Engineer: The binder covers a surface of strands, loops and a little helix on the PRC barrel domain of Stutzerimonas stutzeri ribosome maturation factor RimM.

The target sequence is: DGEYYWYQLQGLKVLNQAGQLLGQVDHLLETGANDVLVVKPCAGSLDDRERLLPYTDHCVLKVDLDSGEMQVDWDADF

The starting antibody Fv, numbered sequentially along each chain, is: VH: QVQLVQSGAEVKKPGASVKVSCKGSGYTKGFGIYHWVRQAPGQRLEWIGEIMDYNGGTKYNQKFKGRVTLTVDISASTAYMELSSLRSEDTAVYYCARFSVDVETKEPKLIWGQGTLVTVSS VL: DVVMTQSPLSLPVTPGEPASISCRSSQSLLSSLGRNGLNWYLQKPGQSPQLLIYGASKRASGVPDRFSGSGSGTDFTLKISRVEAEDVGVYYCMQALKDQHTFGQGTKVEIK

Computed backbone of the complex, before any changes:
């Protein structure tokens, strides 16, 4: 319930609140502080940028395993 | 060189509030997350909470929820911790630490401030 | 609440000798990813804490290879293969579960 196994997060399409597809979750960086999602470009994504997003409740707003999507609070240009 | 400089020591009476600042310099690109930790005399470290500079999102240790407020002023590169309804048990050194990840190398970095002594006495 | 228990609380050492610190958690720290949310910190006298080990066994950048961590679930160990004078201070384990963090009591390592 709001906690996910890593294999459930891998490959999810990452969309921001503006509806822009930032990419797909590739893997999680373990850091000793906050975990960080590595989001890589995918088919249909906005651009070819790799992005590092903190895996926190205030960045990751919703995970929908049925649709294969993750909604985040993240500007595409950040 | 990345540095965090905290505000000076404070002496407060029970029931008052204190606001400790944590000013950074030399940041690289990407987000930063400020963690706050305290250490009462002779006691273990205690995590208070965290705040993300990008959107101000917070997470608090439940022990302090309702008494602690974390904020960040992005333009001033400064994070703040305010603790209200102070008690003698809140006497401690308060530390900030900033977590970041280098966007090119993916190397994590955690930089600590020097600590701020807050003394609560009648 | 997750309780972190360290042993010993005081560890006098002779330079050049190994040292070992135990940390036990009241709950499993094994995440859904198969990773352990357990960090080790060193607070040298008069200094802010510094991260030594994260994920139970990974050394933070710049940490000498004489420091190693091991363990999983509820039982964890920090080892120093050859203690040096600069290693004195208080060592803390910390559970780093997603939403909350708690520290152990600390282990004071000092030269005897």
């Amino acid at each position: 319930d709001g906690e996910y196994y890593w294999y459930q997060l891998q490959g999810l399409k990452v969309l921001n609140q503006a509806g822009q597809l930032l990419g797909q979750v590739d893997h999680l960086l373990e850091t000793g502080a906050n975990d960080v999602l590595v989001v890589k470009p995918c088919a249909g994504s906005l651009d070819d940028r790799e992005r590092l997003l903190p895996y926190t409740d205030h960045c990751v707003l919703k995970v929908d395993l049925d649709s294969g999507e993750m909604q985040v609070d993240w500007d595409a240009d950040f | 060189q990345v540095q965090l400089v905290q505000s000076g020591a404070e002496v407060k009476k029970p029931g008052a509030s204190v606001k400790v600042s944590c000013k950074g310099s030399g940041y690289t690109k990407g987000f930063g997350i400020y963690h706050w930790v305290r250490q009462a005399p002779g006691q273990r470290l205690e995590w208070i909470g965290e705040i993300m500079d990008y959107n101000g999102g917070t997470k608090y240790n439940q022990k302090f929820k309702g008494r602690v407020t974390l904020t960040v002023d992005i333009s001033a590169s400064t994070a703040y911790m305010e603790l209200s309804s102070l008690r003698s048990e809140d006497t401690a050194v308060y530390y900030c630490a900033r977590f970041s990840v280098d966007v090119e190398t993916k190397e994590p970095k955690l930089i600590w401030g020097q600590g701020t002594l807050v003394t609560v006495s009648s | 609440d997750v309780v972190m228990t360290q042993s010993p609380l005081s560890l006098p050492v002779t330079p050049g000798e190994p040292a070992s610190i135990s940390c036990r958690s009241s709950q499993s720290l094994l995440s859904s990813l198969g990773r352990n949310g357990l960090n080790w910190y060193l607070q040298k006298p008069g200094q802010s804490p510094q991260l030594l080990i994260y994920g139970a066994s990974k050394r933070a950048s710049g940490v000498p290879d004489r420091f190693s961590g091991s363990g999983s679930g509820t039982d964890f160990t920090l080892k120093i293969s050859r203690v040096e004078a600069e290693d004195v201070g208080v060592y803390y384990c910390m559970q780093a579960l997603k939403d909350q963090h708690t520290f152990g009591q600390g282990t004071k390592v000092e030269i005897k």

Analyst: The structures are computed rather than measured, so every effect on binding is a prediction.

Engineer: Heavy Tyr54 touches target Asp73, Trp74 and Phe78 and hydrogen-bonds to the Asp75 backbone; heavy Lys106 salt-bridges target Glu50. Would heavy Tyr54 to Asp with Lys106 to Phe mature affinity?

Analyst: No, predicted affinity erodes. Much of the packing survives, but both polar links disappear, and either loss could matter.

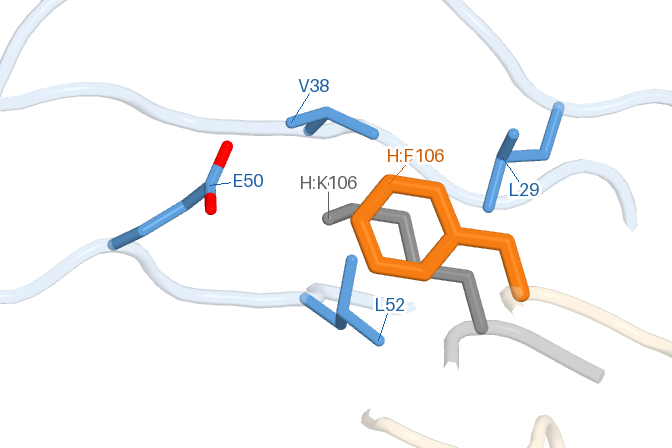
Heavy Lys106 to Phe, old side chain gray and new orange, with target Leu29, Val38, Glu50 and Leu52 in blue. These views use one predicted model apiece and draw its polar contacts as dashes; only those that persist from model to model count as bonds in the text.

Engineer: Heavy Phe31 rests against target Val36, Pro54 and Trp74; heavy Lys59 grazes target His58. True or false: heavy Phe31 to Arg with Lys59 to Gly costs binding.

Analyst: True, the predicted loss is large. Glycine still grazes, while arginine brings charge to a hydrophobic patch near target Arg49, probably a poor match.

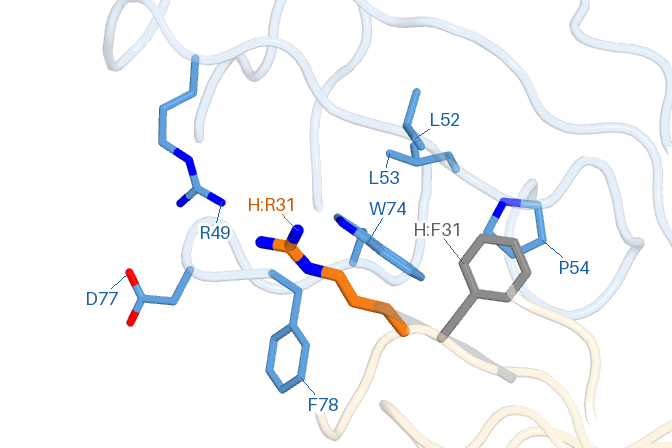
Heavy Phe31 to Arg, with target Arg49, Pro54 and Trp74.

Engineer: Heavy Gly57 scarcely reaches target His58. Does heavy Gly57 to Met leave binding unchanged?

Analyst: Yes, essentially, in the model. Methionine meets that histidine, but heavy Tyr54 loses its hydrogen bond, perhaps offsetting the gain.

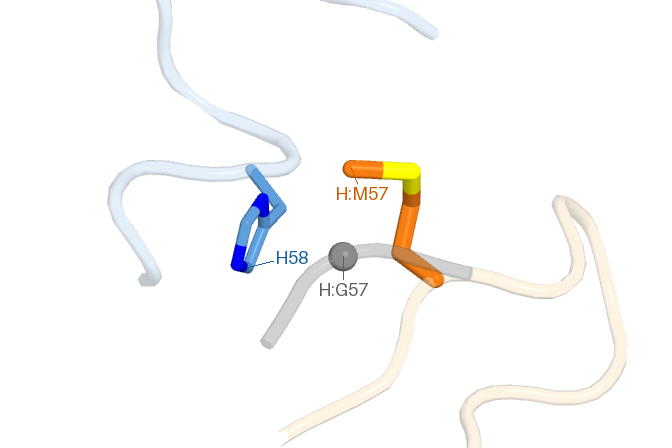
Heavy Gly57 to Met, with target His58.

Engineer: Heavy Val101 touches target Leu52; light Asn39 hydrogen-bonds to the target Gly32 backbone. Does heavy Val101 to Ile with light Asn39 to Ile improve affinity?

Analyst: No, predicted affinity is about equal. Added packing against target Val36 and Ala33 may balance the lost hydrogen bond.

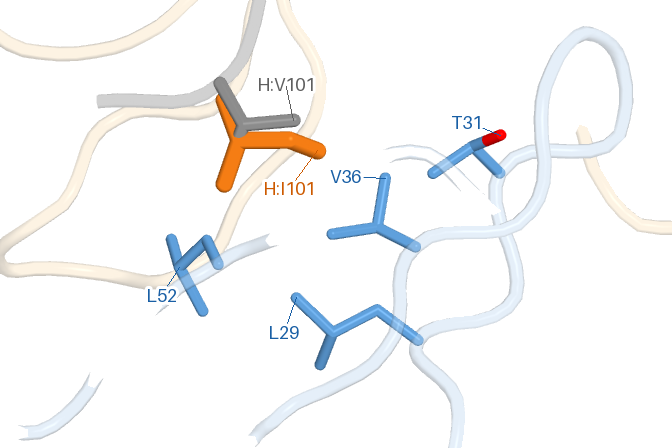
Heavy Val101 to Ile, with target Val36 and Leu52.

Engineer: Heavy Ile33 touches target Asn34; light Ser32 contacts target Tyr5 and the Tyr4 backbone. Does heavy Ile33 to Phe with light Ser32 to Phe weaken or strengthen binding?

Analyst: It strengthens predicted binding, and this design replaces the start as the running best. The heavy ring covers target Asn34, Pro54 and Thr56, the light ring target Glu3 through Tyr5. Broader packing by either may help.

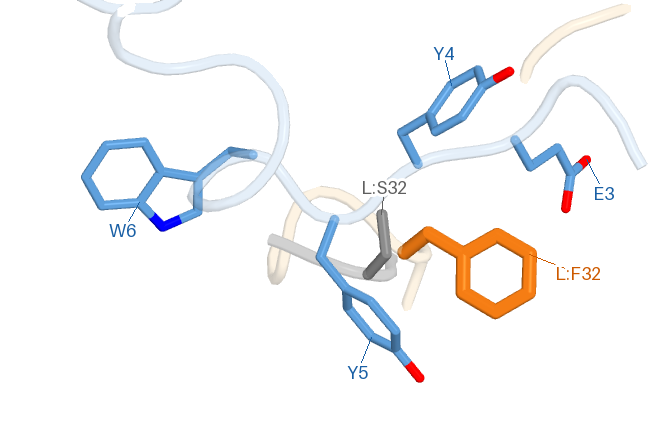
Light Ser32 to Phe, with target Glu3, Tyr4 and Tyr5.

Engineer: Heavy Glu50 hydrogen-bonds to target Asn34; light Asn36 brushes target Glu30. Which way does heavy Glu50 to Asn with light Asn36 to Asp push binding?

Analyst: Predicted binding stays put. Several contacts with target Asn34 vanish, possibly offset by a salt bridge from heavy Lys59 to target Asp57.

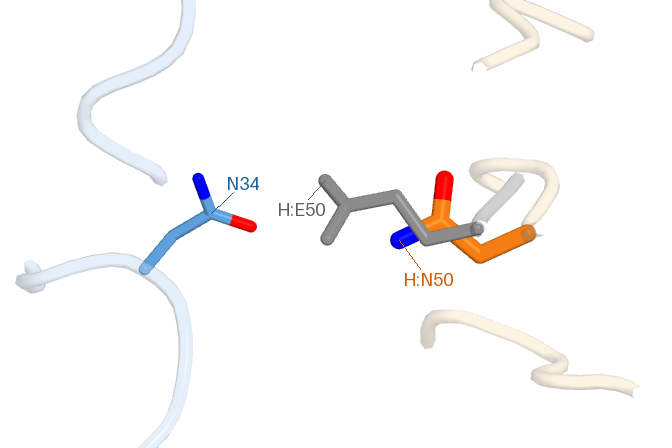
Heavy Glu50 to Asn, with target Asn34.

Engineer: Heavy Phe31 occupies the patch around target Pro54 and Trp74; light Leu33 touches target Trp6, Leu28 and Tyr55. Would heavy Phe31 to Leu with light Leu33 to Val mature affinity?

Analyst: No, computed affinity falls. The smaller side chains lose target Trp74 and Tyr55 respectively, suggesting that reach matters.

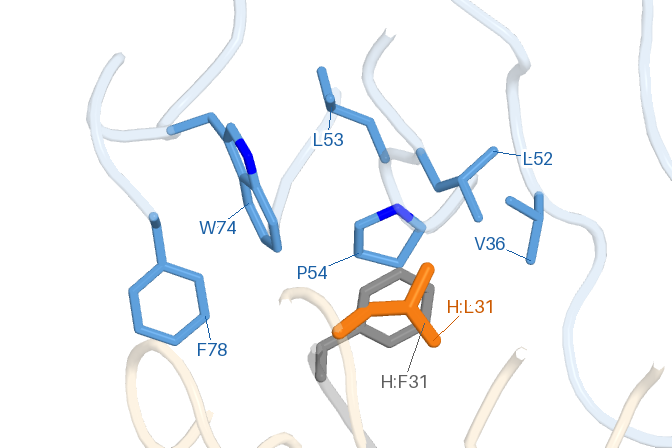
Heavy Phe31 to Leu, with target Val36, Pro54 and Trp74.

Engineer: Heavy Phe99 lies against target Thr31, Ala33, Asn34 and Val36. True or false: heavy Phe99 to Asp costs binding.

Analyst: False; it gains predicted binding and joins the running best. Aspartate trades broad packing for a hydrogen bond to target Thr31, apparently one good way to meet this partly polar loop.

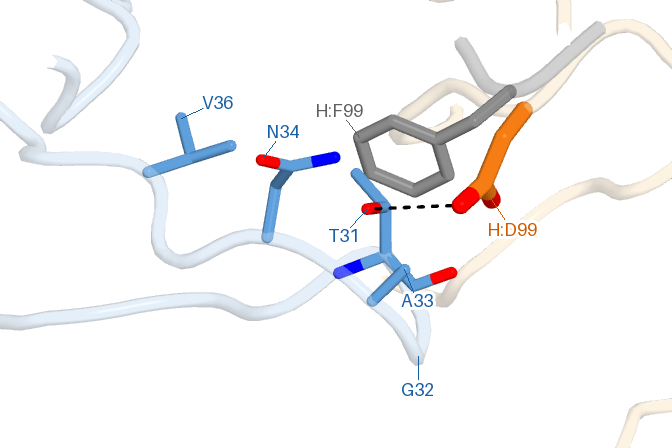
Heavy Phe99 to Asp, with target Thr31, Ala33 and Asn34.

Engineer: Heavy Met52 touches target Pro54; heavy Lys106 contacts target Leu29 and Glu50. Does heavy Met52 to Leu with Lys106 to Tyr leave binding unchanged?

Analyst: No, modelled binding goes up, and both carry forward. Leucine keeps the proline contact; tyrosine lies across target Leu29, Val38 and Leu52 and hydrogen-bonds to target Glu50. Better fit is plausible, but neither replacement is isolated.

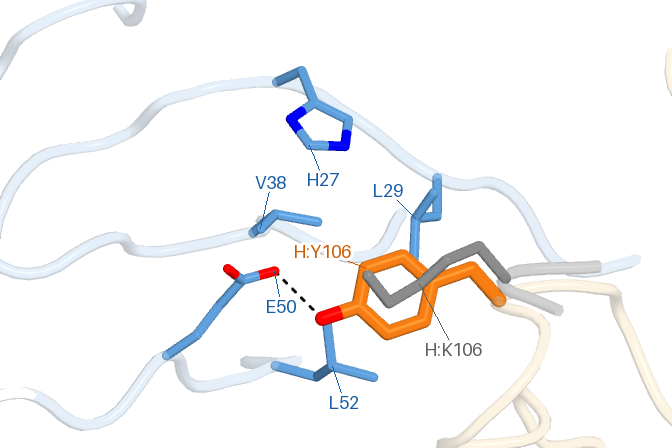
Heavy Lys106 to Tyr, with target Leu29, Val38, Glu50 and Leu52.

Engineer: Light Phe32 covers target Glu3 through Tyr5. Does reverting light Phe32 to Ser give better affinity than the running best?

Analyst: No, expected affinity is similar, so phenylalanine stays. Serine's hydrogen bonds to the target Tyr4 and Trp6 backbone may compensate. This suggests heavy Phe33 drove the earlier paired gain.

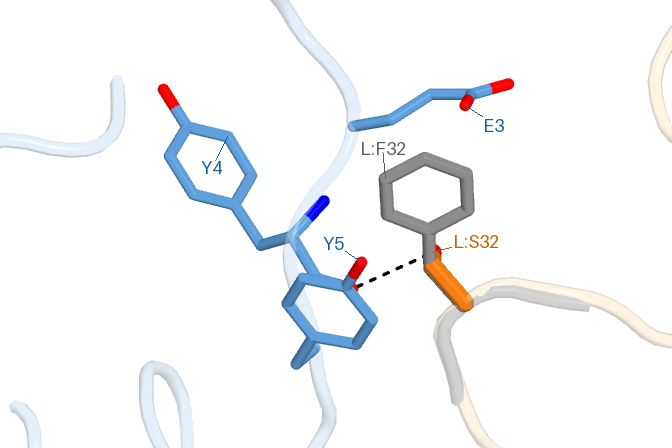
Light Phe32 to Ser, with target Glu3, Tyr4 and Tyr5.

Engineer: Light Asn39 touches target Gly32 and hydrogen-bonds to its backbone. Does light Asn39 to His weaken or strengthen binding?

Analyst: Neither; the prediction is steady. Histidine preserves both interactions, probably doing the same job.

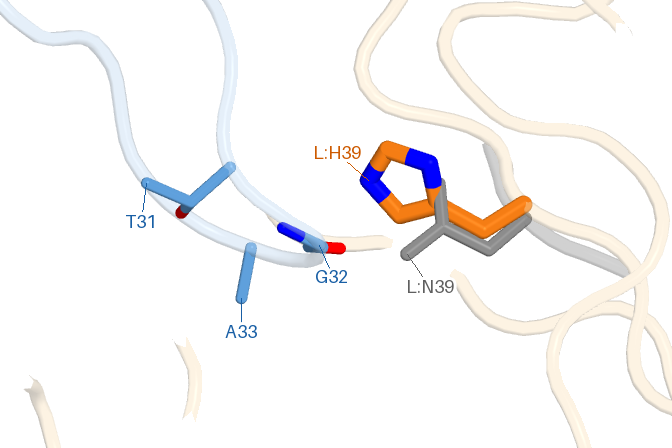
Light Asn39 to His, with target Thr31, Gly32 and Ala33.

Engineer: Light Tyr54, in the framework, leans on target Glu30. In which direction does light Tyr54 to His push binding?

Analyst: Nowhere, by prediction. Histidine adds a hydrogen bond to that glutamate, perhaps worth little in competition with water.

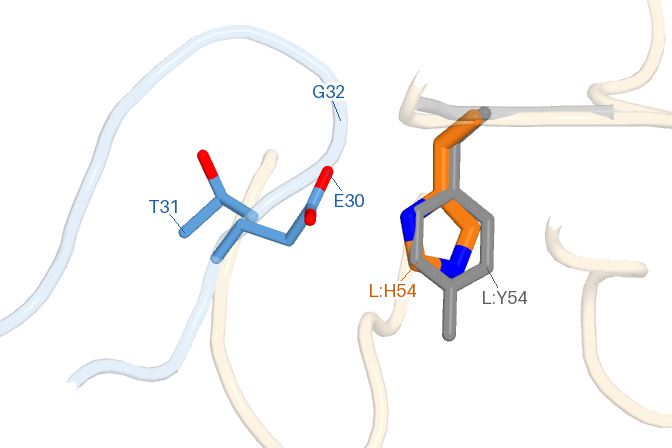
Light Tyr54 to His, with target Glu30, Thr31 and Gly32.

Engineer: Heavy Tyr106 contacts target Leu29, Val38, Glu50 and Leu52; heavy Pro108 touches target Thr31. Would heavy Tyr106 to Phe with Pro108 to Ala mature affinity?

Analyst: No, predicted affinity stays flat. Alanine keeps its contact, but phenylalanine retains only target Leu29. The contacts don't explain this tolerance.

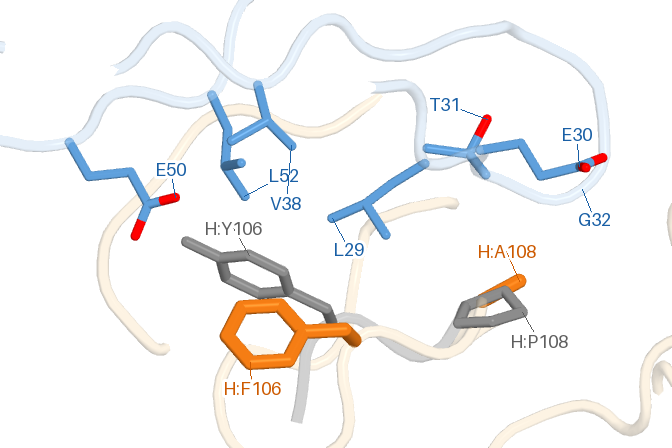
Heavy Tyr106 to Phe and Pro108 to Ala, with target Leu29, Thr31 and Glu50.

Engineer: Heavy Phe33 covers target Asn34, Pro54 and Thr56; light Leu33 meets target Trp6, Leu28, Asp35 and Tyr55. True or false: heavy Phe33 to Leu with light Leu33 to His costs binding.

Analyst: True, predicted binding drops sharply. The new leucine only skims target Asn34, and histidine loses target Trp6 and Asp35. Lost packing is the likely cause, though this trial cannot separate the sites.

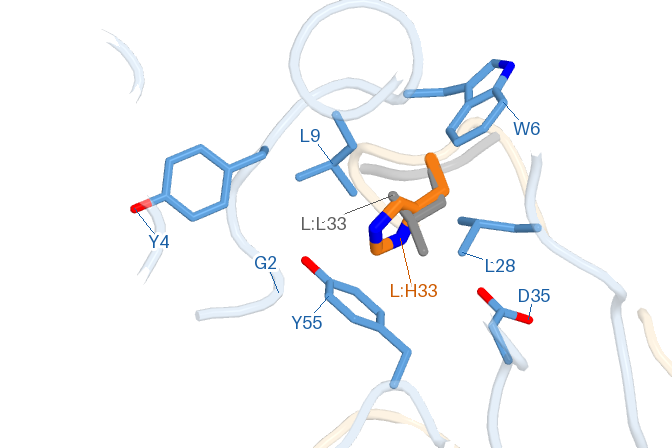
Light Leu33 to His, with target Trp6, Leu28, Asp35 and Tyr55.

Engineer: Heavy Asp99 hydrogen-bonds to target Thr31; light Phe32 covers target Glu3 through Tyr5. Does heavy Asp99 to Trp with light Phe32 to His leave binding unchanged?

Analyst: Yes, computed binding is about the same. Tryptophan meets target Gly32 and Ala33, and histidine hydrogen-bonds to target Glu3. These may make up for aspartate's lost bond.

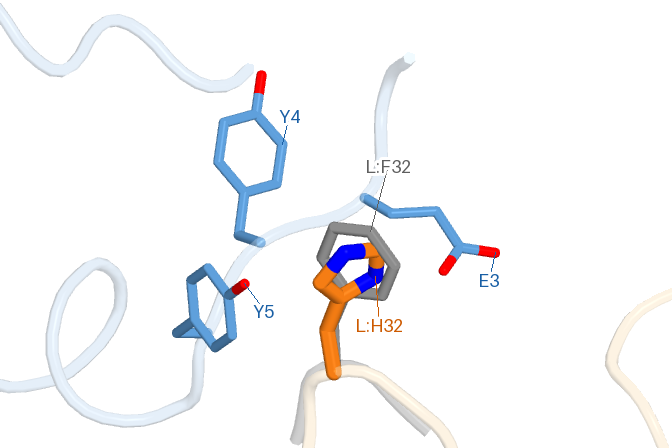
Light Phe32 to His, with target Glu3, Tyr4 and Tyr5.

Engineer: Heavy Tyr54 contacts target Asp73, Trp74, Asp75 and Phe78. Does heavy Tyr54 to Leu give better affinity than the running best?

Analyst: No, predicted affinity is poorer. Like aspartate earlier, leucine keeps only target Trp74 and Phe78 and loses the backbone hydrogen bond. Tyrosine's reach and hydroxyl probably matter.

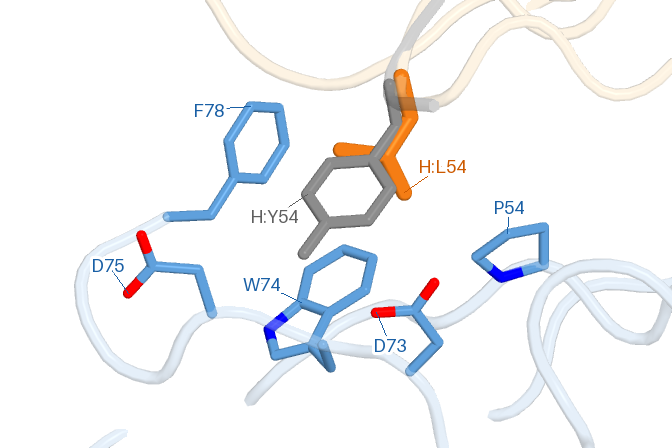
Heavy Tyr54 to Leu, with target Asp73, Trp74, Asp75 and Phe78.

Engineer: Which design is best overall?

Analyst: The one carrying heavy Ile33 to Phe, Met52 to Leu, Phe99 to Asp and Lys106 to Tyr, plus light Ser32 to Phe. Its interface is confidently modelled, and its predicted binding is far better than the start's.

Its sequence is: VH: QVQLVQSGAEVKKPGASVKVSCKGSGYTKGFGFYHWVRQAPGQRLEWIGEILDYNGGTKYNQKFKGRVTLTVDISASTAYMELSSLRSEDTAVYYCARDSVDVETYEPKLIWGQGTLVTVSS VL: DVVMTQSPLSLPVTPGEPASISCRSSQSLLSFLGRNGLNWYLQKPGQSPQLLIYGASKRASGVPDRFSGSGSGTDFTLKISRVEAEDVGVYYCMQALKDQHTFGQGTKVEIK

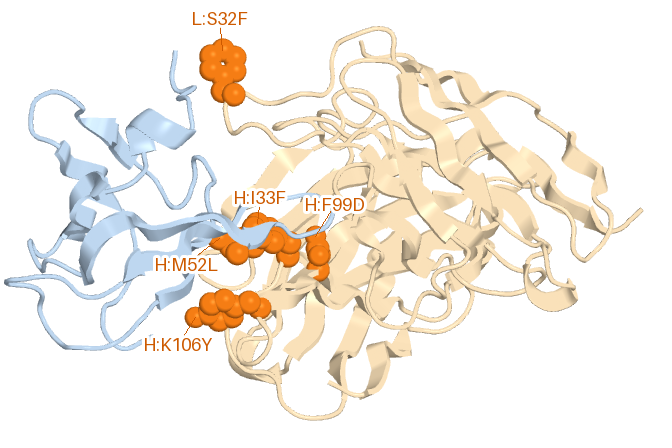
The final complex, target pale blue and binder pale orange, with changed side chains as orange spheres.

Engineer: What does this target want from a binder?

Analyst: The predictions favor phenylalanines at heavy 31 and 33 around target Pro54, tyrosine at heavy 54 reaching the target Asp75 backbone, and leucine at light 33 against target Trp6, Leu28 and Tyr55. They prefer aspartate to phenylalanine at heavy 99, although tryptophan is tolerated in one pairing, and favor an aromatic at heavy 106 together with leucine at heavy 52. Light 32 and 39 accept varied side chains.

They argue against shrinking heavy Tyr54 and, on evidence from paired replacements only, against smaller or charged side chains at heavy 31, a smaller one at heavy 33, and a shorter or more polar one at light 33.